The site on this DUF5082 domain-containing protein poses a problem of mixed chemistry. Along its helices, leucines, isoleucines and tyrosines lie among charged and polar side chains, so a nanobody has to cover a long nonpolar surface without burying polar groups unpaired. All structures and outcomes here are computed, and statements about binding describe the quality of a predicted interface, untested by experiment.

Target sequence: MTLASYYSLLRKKGEELQRVYHCEAKLLNSQAEFQAYQRFVMEPELSSNTWDGKKAEKFQQIRHEDMLESYQDMMEQQFSVVFDQLSAKANDIKEEINLIRQMIAQLEAQQAEQ

Starting nanobody: QVQLVESGGGLVQAGGSLRLSCAASGRSLGPDGMGWFRQAQGKEREFVATIRYSDGRTYYTNSVKGRFTISRDDATNTVYLQMNSLKPEDTAIYYCAAVYILGESPRLFLYVVGYWGQGTQVTVSS

Residues are numbered sequentially along each chain, not by an antibody scheme. All mutations are in the binder, whose CDR1 and CDR3 loops meet the target.

## Design 1: Leu29Ile/Leu108Phe/Gly114Ser

In CDR1, Leu29 packs against target Glu24, Leu86 and Ser87, with backbone hydrogen bonds to Glu24 and Lys94. In CDR3, Leu108 rests on target Tyr7 and Gly114 grazes target Tyr21. Predicted affinity falls sharply relative to the start. The complex cannot be modelled reliably, so contacts offer no explanation.

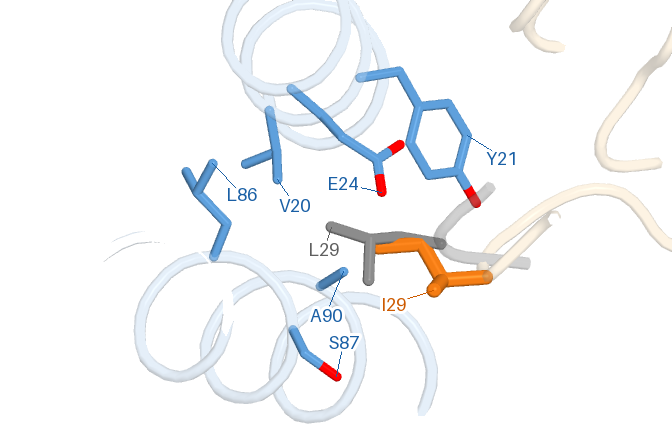
Leu29Ile is shown with the old side chain gray, the new one orange and target residues, including Glu24, Leu86 and Ser87, blue. In every panel, a dashed line is a polar contact in that particular model; the text counts only contacts that most of the models share.

## Design 2: Leu29Ile/Gly30Ile/Tyr100Phe

Leu29Ile returns with different partners. The Gly30 backbone hydrogen-bonds to target Tyr21 and Lys94, while Tyr100 in CDR3 lies against target Leu17, Tyr21, Lys94 and Ile97. Predicted affinity falls, and no dependable pose emerges. Adjacent β-branched residues may distort the hydrogen-bonding backbone of CDR1.

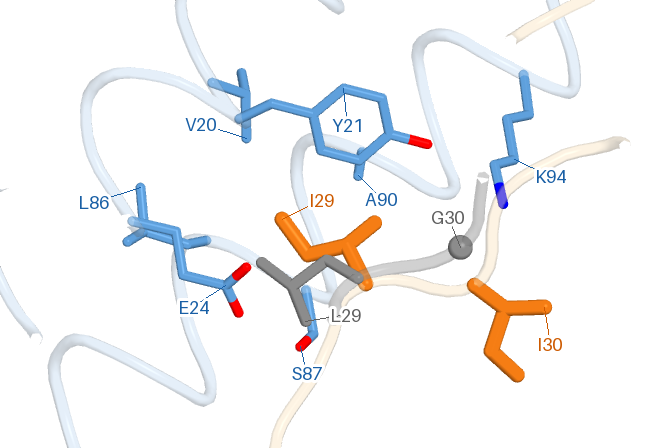
Leu29Ile and Gly30Ile appear beside target Tyr21, Glu24 and Lys94.

## Design 3: Leu102Trp/Ser105Leu

Within CDR3, Leu102 contacts target Leu10, Gly14 and Ile97, with a backbone hydrogen bond to target Arg101, and Ser105 hydrogen-bonds to target Glu108. The result is a large fall in predicted affinity. The binder's placement is uncertain, but tryptophan may be too bulky here, and leucine lacks serine's hydroxyl.

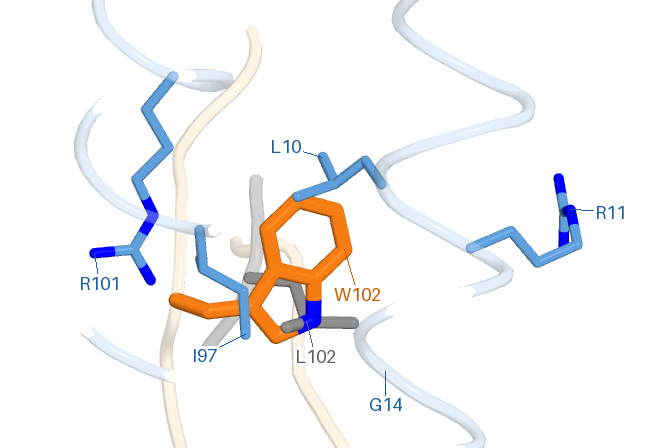
Leu102Trp is laid onto the earlier pose, near target Leu10, Gly14 and Ile97.

## Design 4: Pro31Leu/Tyr100Trp

Pro31 in CDR1 sits against target Tyr21, which Tyr100 also touches along with target Leu17, Lys94 and Ile97. Predicted affinity rises, and both mutations are carried forward. Trp100 keeps Leu17, Lys94 and Ile97 and exchanges Tyr21 for target Asn98, while Leu31 only brushes Tyr21. Val112 gains target Leu17, although Leu29 loses target Glu24 and Leu86. The broader ring may cover its patch better, but either mutation could be responsible.

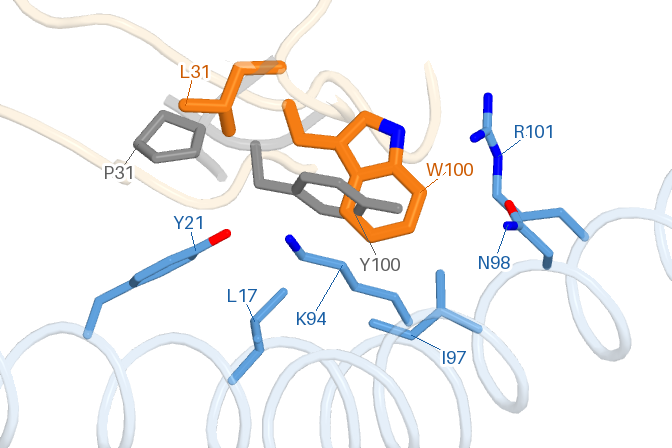
Tyr100Trp and Pro31Leu are shown with target Leu17, Tyr21, Lys94, Ile97 and Asn98.

## Design 5: Leu31Trp/Val112Thr

Leu31 makes only light contact with target Tyr21, whereas Val112 in CDR3 nestles among target Gly14, Leu17, Gln18 and Tyr21. Against design 4, predicted affinity falls steeply. With no reliable pose, a buried threonine hydroxyl and crowding by tryptophan both remain possible causes.

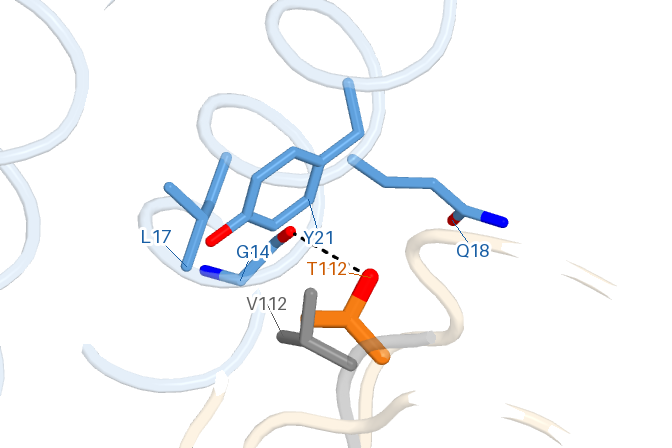
Val112Thr is drawn with target Gly14, Leu17, Gln18 and Tyr21.

## Design 6: Trp100Phe/Gly103Phe/Leu108Ile

Trp100 covers target Leu17, Lys94, Ile97 and Asn98, Gly103 in CDR3 has no stable partner, and Leu108 meets target Tyr7. Predicted affinity rises, making this the best design so far, with all three mutations kept. Phe103 reaches target Tyr7, Leu10 and Ile104, Phe100 retains Leu17 and Lys94, and Ile108 stays on Tyr7. Leu29 also gains packing against target Tyr21, Glu24 and Ser87. Nonpolar surface newly buried by Phe103 plausibly contributes, though its effect is not isolated.

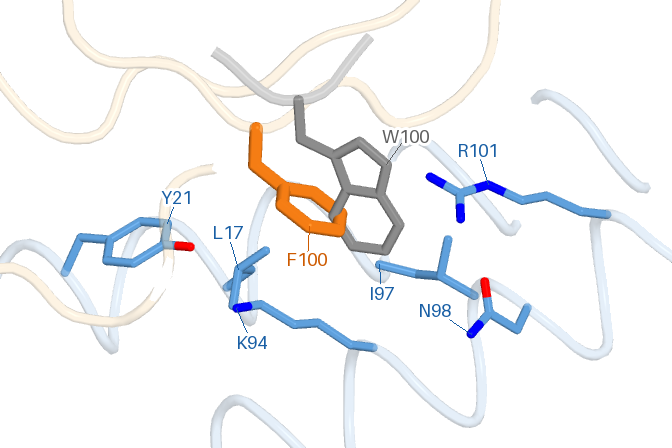
Trp100Phe is shown among target Leu17, Lys94, Ile97 and Asn98.

## Design 7: Phe100Asp/Ile108Asn/Val112Tyr

Phe100 packs against target Leu17 and Lys94, Ile108 against target Tyr7, and Val112 against target Gly14 and Gln18. Predicted affinity falls far below that of design 6, and the binding geometry is unresolved. Aspartate and asparagine are probably costly to bury, and tyrosine may not fit where valine approaches the helix.

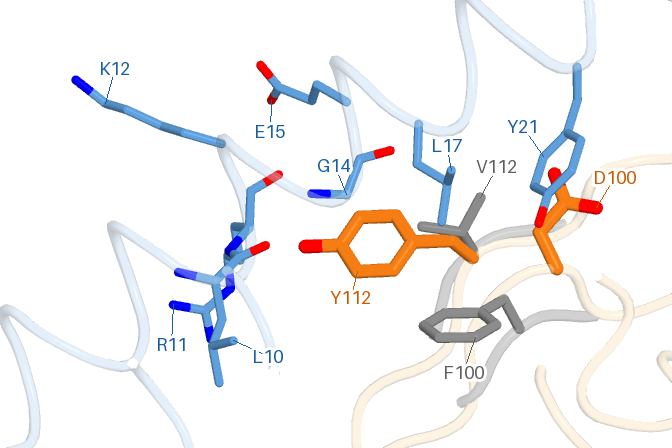
Phe100Asp and Val112Tyr are laid onto the earlier pose, beside target Gly14, Leu17 and Tyr21.

## Design 8: Phe100Leu/Phe103Asn

Two rings are replaced: Phe100, on target Leu17 and Lys94, and Phe103, on target Tyr7, Leu10 and Ile104. Predicted affinity falls. Leu100 merely grazes target Leu17 and Ile97, and Asn103 keeps only Tyr7. The smaller side chains appear to leave nonpolar surface uncovered.

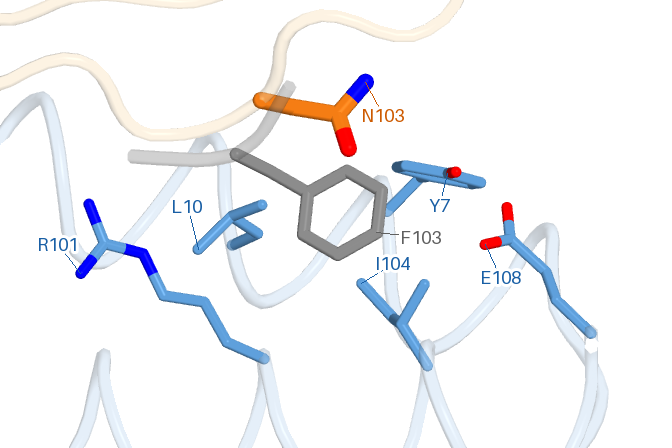
Phe103Asn appears with target Tyr7, Leu10 and Ile104.

## Design 9: Arg107Leu/Ile108His

Arg107 in CDR3 skims target Leu3 and Tyr7, and Ile108 rests on that tyrosine. With both changed, predicted affinity falls. Leu107 finds no lasting contact, while His108 packs against Tyr7 and hydrogen-bonds to it. Target Leu10 loses binder Leu110 but gains binder Leu102. The new hydrogen bond may not repay the cost of stripping water from histidine.

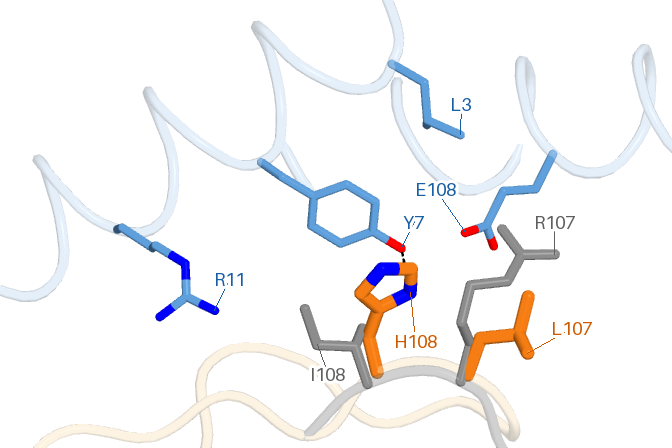
Ile108His and Arg107Leu are drawn near target Leu3, Tyr7 and Arg11.

## Design 10: Ile101Tyr/Ile108Val

Ile101 in CDR3 hydrogen-bonds through its backbone to target Arg101, and Ile108 contacts target Tyr7. Here predicted affinity falls. Tyr101 preserves the backbone bond, but Val108 has no steady contact, and Leu110 leaves target Leu10. The likely reading is that shortening position 108 loosens local packing, while the tyrosine adds none of its own.

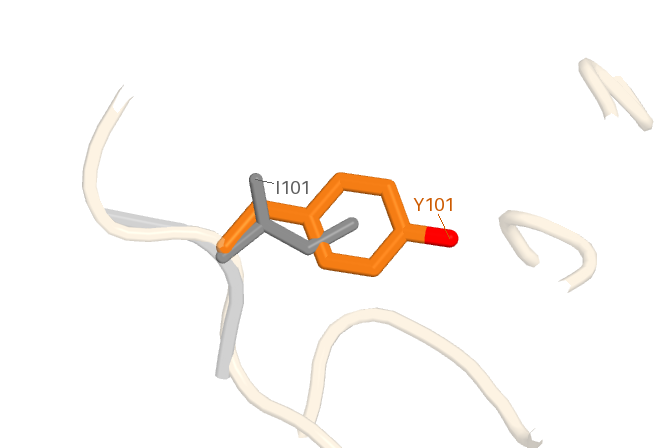
Ile101Tyr is shown with no target residue close enough to draw.

## Design 11: Arg27His/Ile101Ala/Ile108Met

Arg27 in CDR1 lies across target Leu28 and Phe83, the Ile101 backbone bonds to target Arg101, and Ile108 touches target Tyr7. Predicted affinity falls sharply. Met108 spreads over target Tyr7, Leu10 and Arg11, but His27 disengages and Ala101 only brushes target Leu17 and Arg101. Leu29 also loses its backbone bond to target Lys94. These losses seem to outweigh methionine's extra reach.

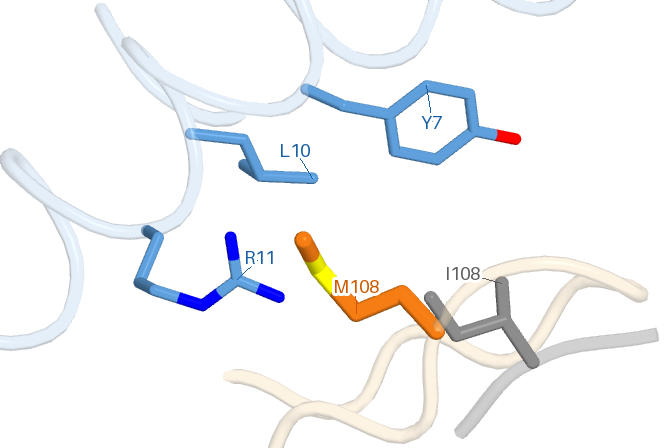
Ile108Met appears beside target Tyr7, Leu10 and Arg11.

## Design 12: Ser28Gln/Gly30Arg/Val113Thr

Ser28 in CDR1 lightly touches target Glu24, and the backbones of Gly30 and CDR3's Val113 hydrogen-bond to target Lys94 and Gln18, respectively. A large fall in predicted affinity follows. The binder shifts, with Arg30 forming a salt bridge to target Glu24, Thr113 bonding backbone to backbone with target His22, and Gln28 left unengaged. Leu29 loses its bonds to target Tyr21 and Lys94, suggesting that the new interactions displace a better arrangement.

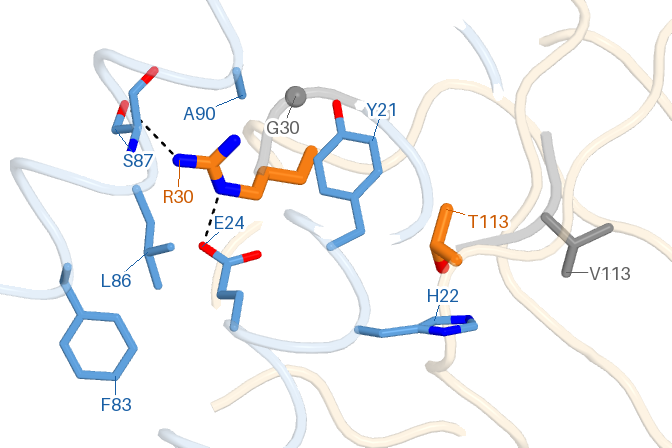
Gly30Arg and Val113Thr are shown with target Tyr21, His22, Glu24 and Ser87.

## Design 13: Phe103Ala/Leu110Ile

These CDR3 residues share target Tyr7 and Leu10, with Phe103 also reaching target Ile104 and Leu110 target Arg11. Predicted affinity falls steeply. Ala103 scarcely reaches Tyr7 and Leu10, and Ile110 holds only Arg11. Withdrawing both side chains probably exposes the hydrophobic patch they covered together.

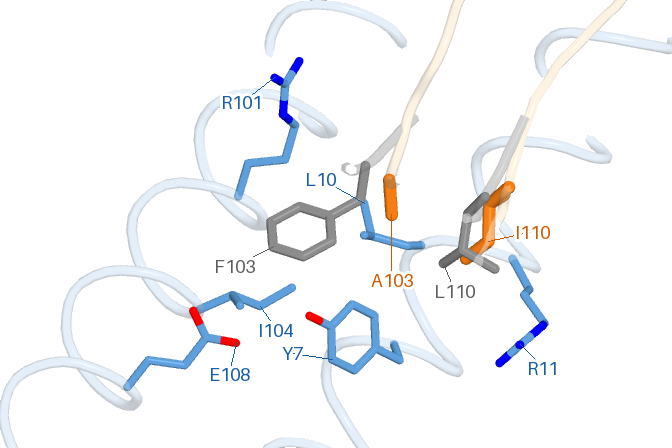
Phe103Ala and Leu110Ile are drawn with target Tyr7, Leu10, Arg11 and Ile104.

## Design 14: Phe100Ile/Arg107Gly

Phe100 sits against target Leu17 and Lys94, while Arg107 has only marginal contact with target Leu3 and Tyr7. For this pair, predicted affinity falls. Gly107 makes no stable contact, and Ile100 packs against target Leu17, Gln18 and Tyr21, leaving Lys94. Leu29 loses its bond to that lysine too, so a ring at position 100 may help keep CDR1 seated.

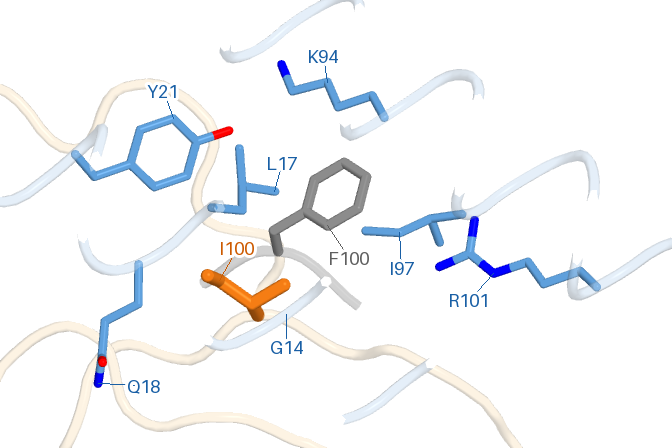
Phe100Ile appears among target Leu17, Gln18, Tyr21 and Lys94.

## Design 15: Ile101Thr/Val113Leu

Both original residues make backbone hydrogen bonds, Ile101 to target Arg101 and Val113 to target Gln18. Predicted affinity falls by a wide margin, with no trustworthy pose. The contacts do not explain this, although these side chains may help shape CDR3.

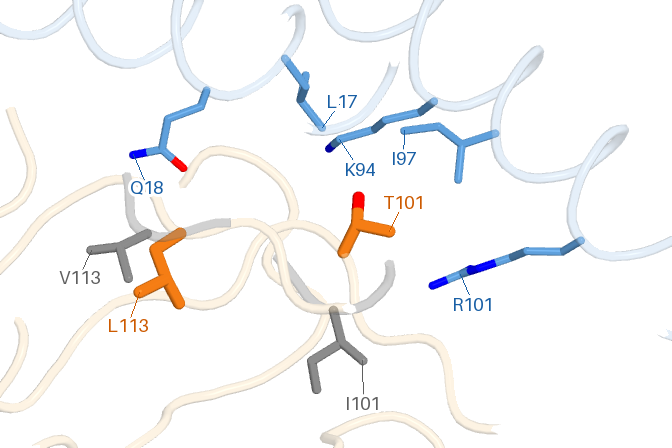
Ile101Thr and Val113Leu are shown with target Leu17, Gln18 and Arg101.

## Design 16: Leu29Pro/Ile108Val

Leu29 packs against target Tyr21, Glu24, Leu86 and Ser87, and its backbone bonds to target Tyr21, Glu24 and Lys94. Ile108 lies on target Tyr7. Predicted affinity falls. Val108 keeps Tyr7 this time, whereas Pro29 only skims Tyr21 and Glu24. Proline, which lacks both an amide hydrogen and leucine's reach, is the likelier cause.

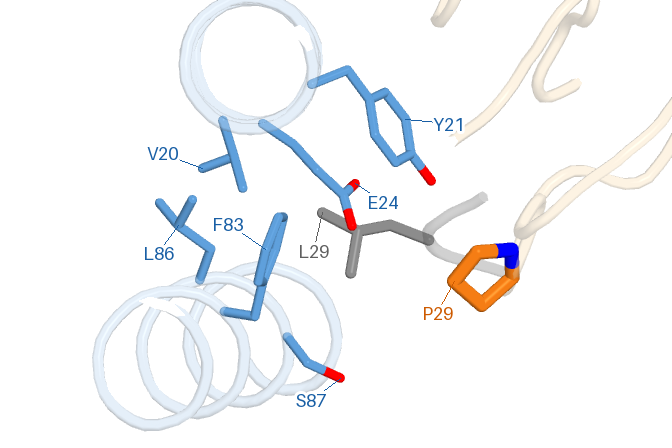
Leu29Pro is drawn beside target Tyr21, Glu24, Leu86 and Ser87.

## Design 17: Phe100Val/Leu102Trp

Phe100 contacts target Leu17 and Lys94, and Leu102 fits against target Gly14 and Ile97, its backbone bonded to target Arg101. Predicted affinity falls sharply. In a shifted pose, Val100 meets target Tyr21 and Trp102 hardly touches Arg101, which forms a salt bridge with binder Asp32. Leu29 loses packing against target Tyr21 and Glu24. As suggested for design 3, the space beside Gly14 may be too shallow for tryptophan.

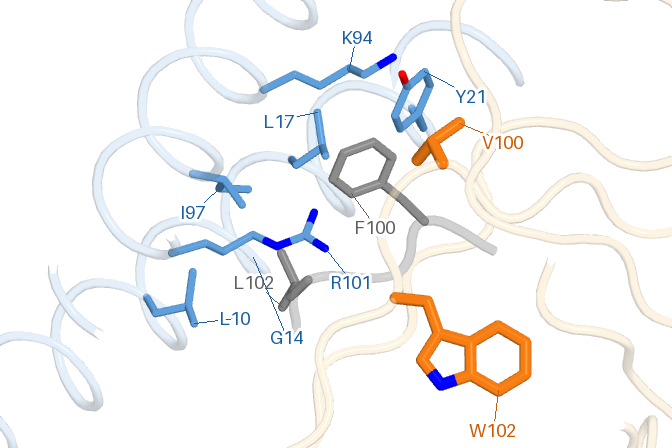
Phe100Val and Leu102Trp appear with target Gly14, Tyr21, Ile97 and Arg101.

## Design 18: Ser28Phe/Ile108Pro/Val113Arg

Ser28 grazes target Glu24, Ile108 rests on target Tyr7, and the Val113 backbone bonds to target Gln18. The outcome is a fall in predicted affinity. The binder moves, and Arg113 lies on target Tyr21 with a salt bridge to Glu24. Phe28 remains peripheral, Pro108 loses contact, and Leu29 and Gly30 lose backbone bonds to target Tyr21 and Lys94, respectively. Those losses, and possible repulsion as binder Arg52 nears target Arg101, may outweigh the gains.

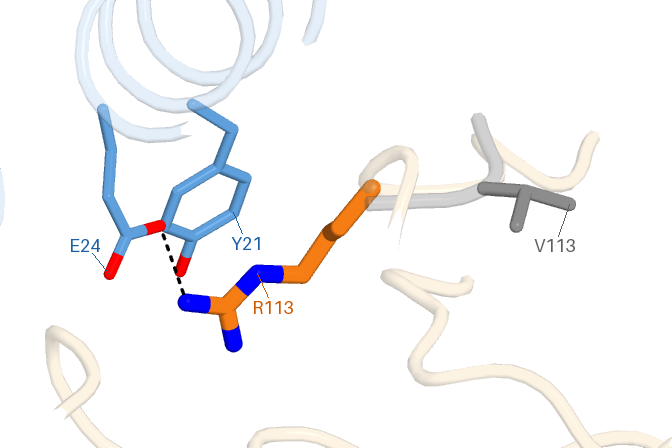
Val113Arg is shown near target Tyr21 and Glu24, with the old binder laid onto the new pose.

## Design 19: Phe100Trp/Leu102Trp/Phe103Trp

Phe100 covers target Leu17 and Lys94, Leu102 target Gly14 and Ile97, and Phe103 target Tyr7, Leu10 and Ile104. With all three enlarged, predicted affinity falls steeply, and no convincing pose is found. Because Trp100 is accommodated in design 4, crowding at position 102 or 103 is the more plausible cause.

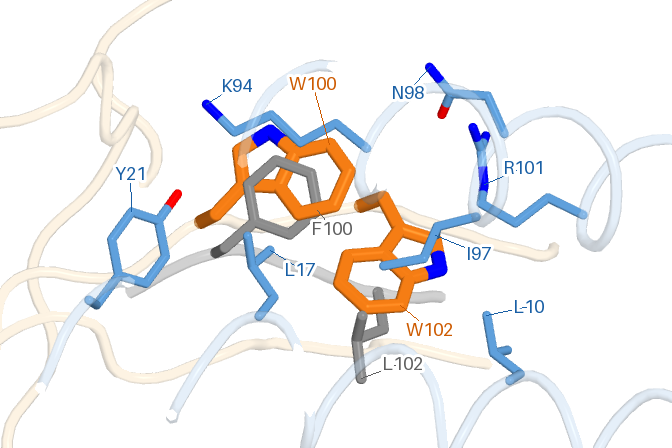
Phe100Trp and Leu102Trp are drawn among target Leu10, Leu17, Lys94 and Ile97.

## The final design

Design 6 is the best overall, carrying Pro31Leu/Tyr100Phe/Gly103Phe/Leu108Ile relative to the start. Its predicted affinity is far higher than that of the starting nanobody, and its interface is modelled with moderate confidence.

Final sequence: QVQLVESGGGLVQAGGSLRLSCAASGRSLGLDGMGWFRQAQGKEREFVATIRYSDGRTYYTNSVKGRFTISRDDATNTVYLQMNSLKPEDTAIYYCAAVFILFESPRIFLYVVGYWGQGTQVTVSS

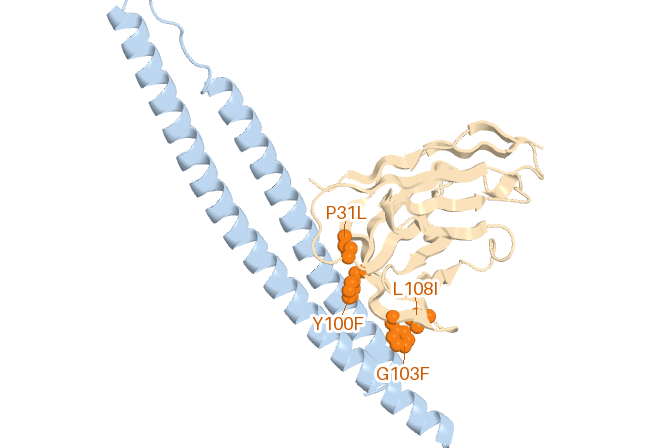
The whole final complex shows the target in pale blue and the binder in pale orange, with side chains that differ from the start as orange spheres.

## What the target wants from a binder

Every design combines mutations, so preferences at single positions are inferences. The predictions favor a hydrophobic CDR3 fitted closely to the helices. This means an aromatic ring at position 100 against target Leu17 and Lys94, and phenylalanine at 103 over target Tyr7, Leu10 and Ile104, supported by Leu110 and an isoleucine or leucine at 108. Beside target Gly14, they favor modest aliphatic side chains such as Leu102 and Val112.

They also favor preserving the residues that make backbone hydrogen bonds: Leu29 and Gly30 around target Tyr21, Glu24 and Lys94, Ile101 at target Arg101, and Val113 at target Gln18. Arg27 on target Leu28 and Phe83, Leu31 on target Tyr21, and Tyr115 hydrogen-bonded to target Glu24 complete the interface.

The predictions disfavor tryptophan at 102, nonaromatic residues at 100, small ones at 103, polar replacements at 108 and 112, and changes to Leu29 or Gly30. New salt bridges bring no net predicted gain in the designs where the pose shifts and CDR1 gives up backbone hydrogen bonds.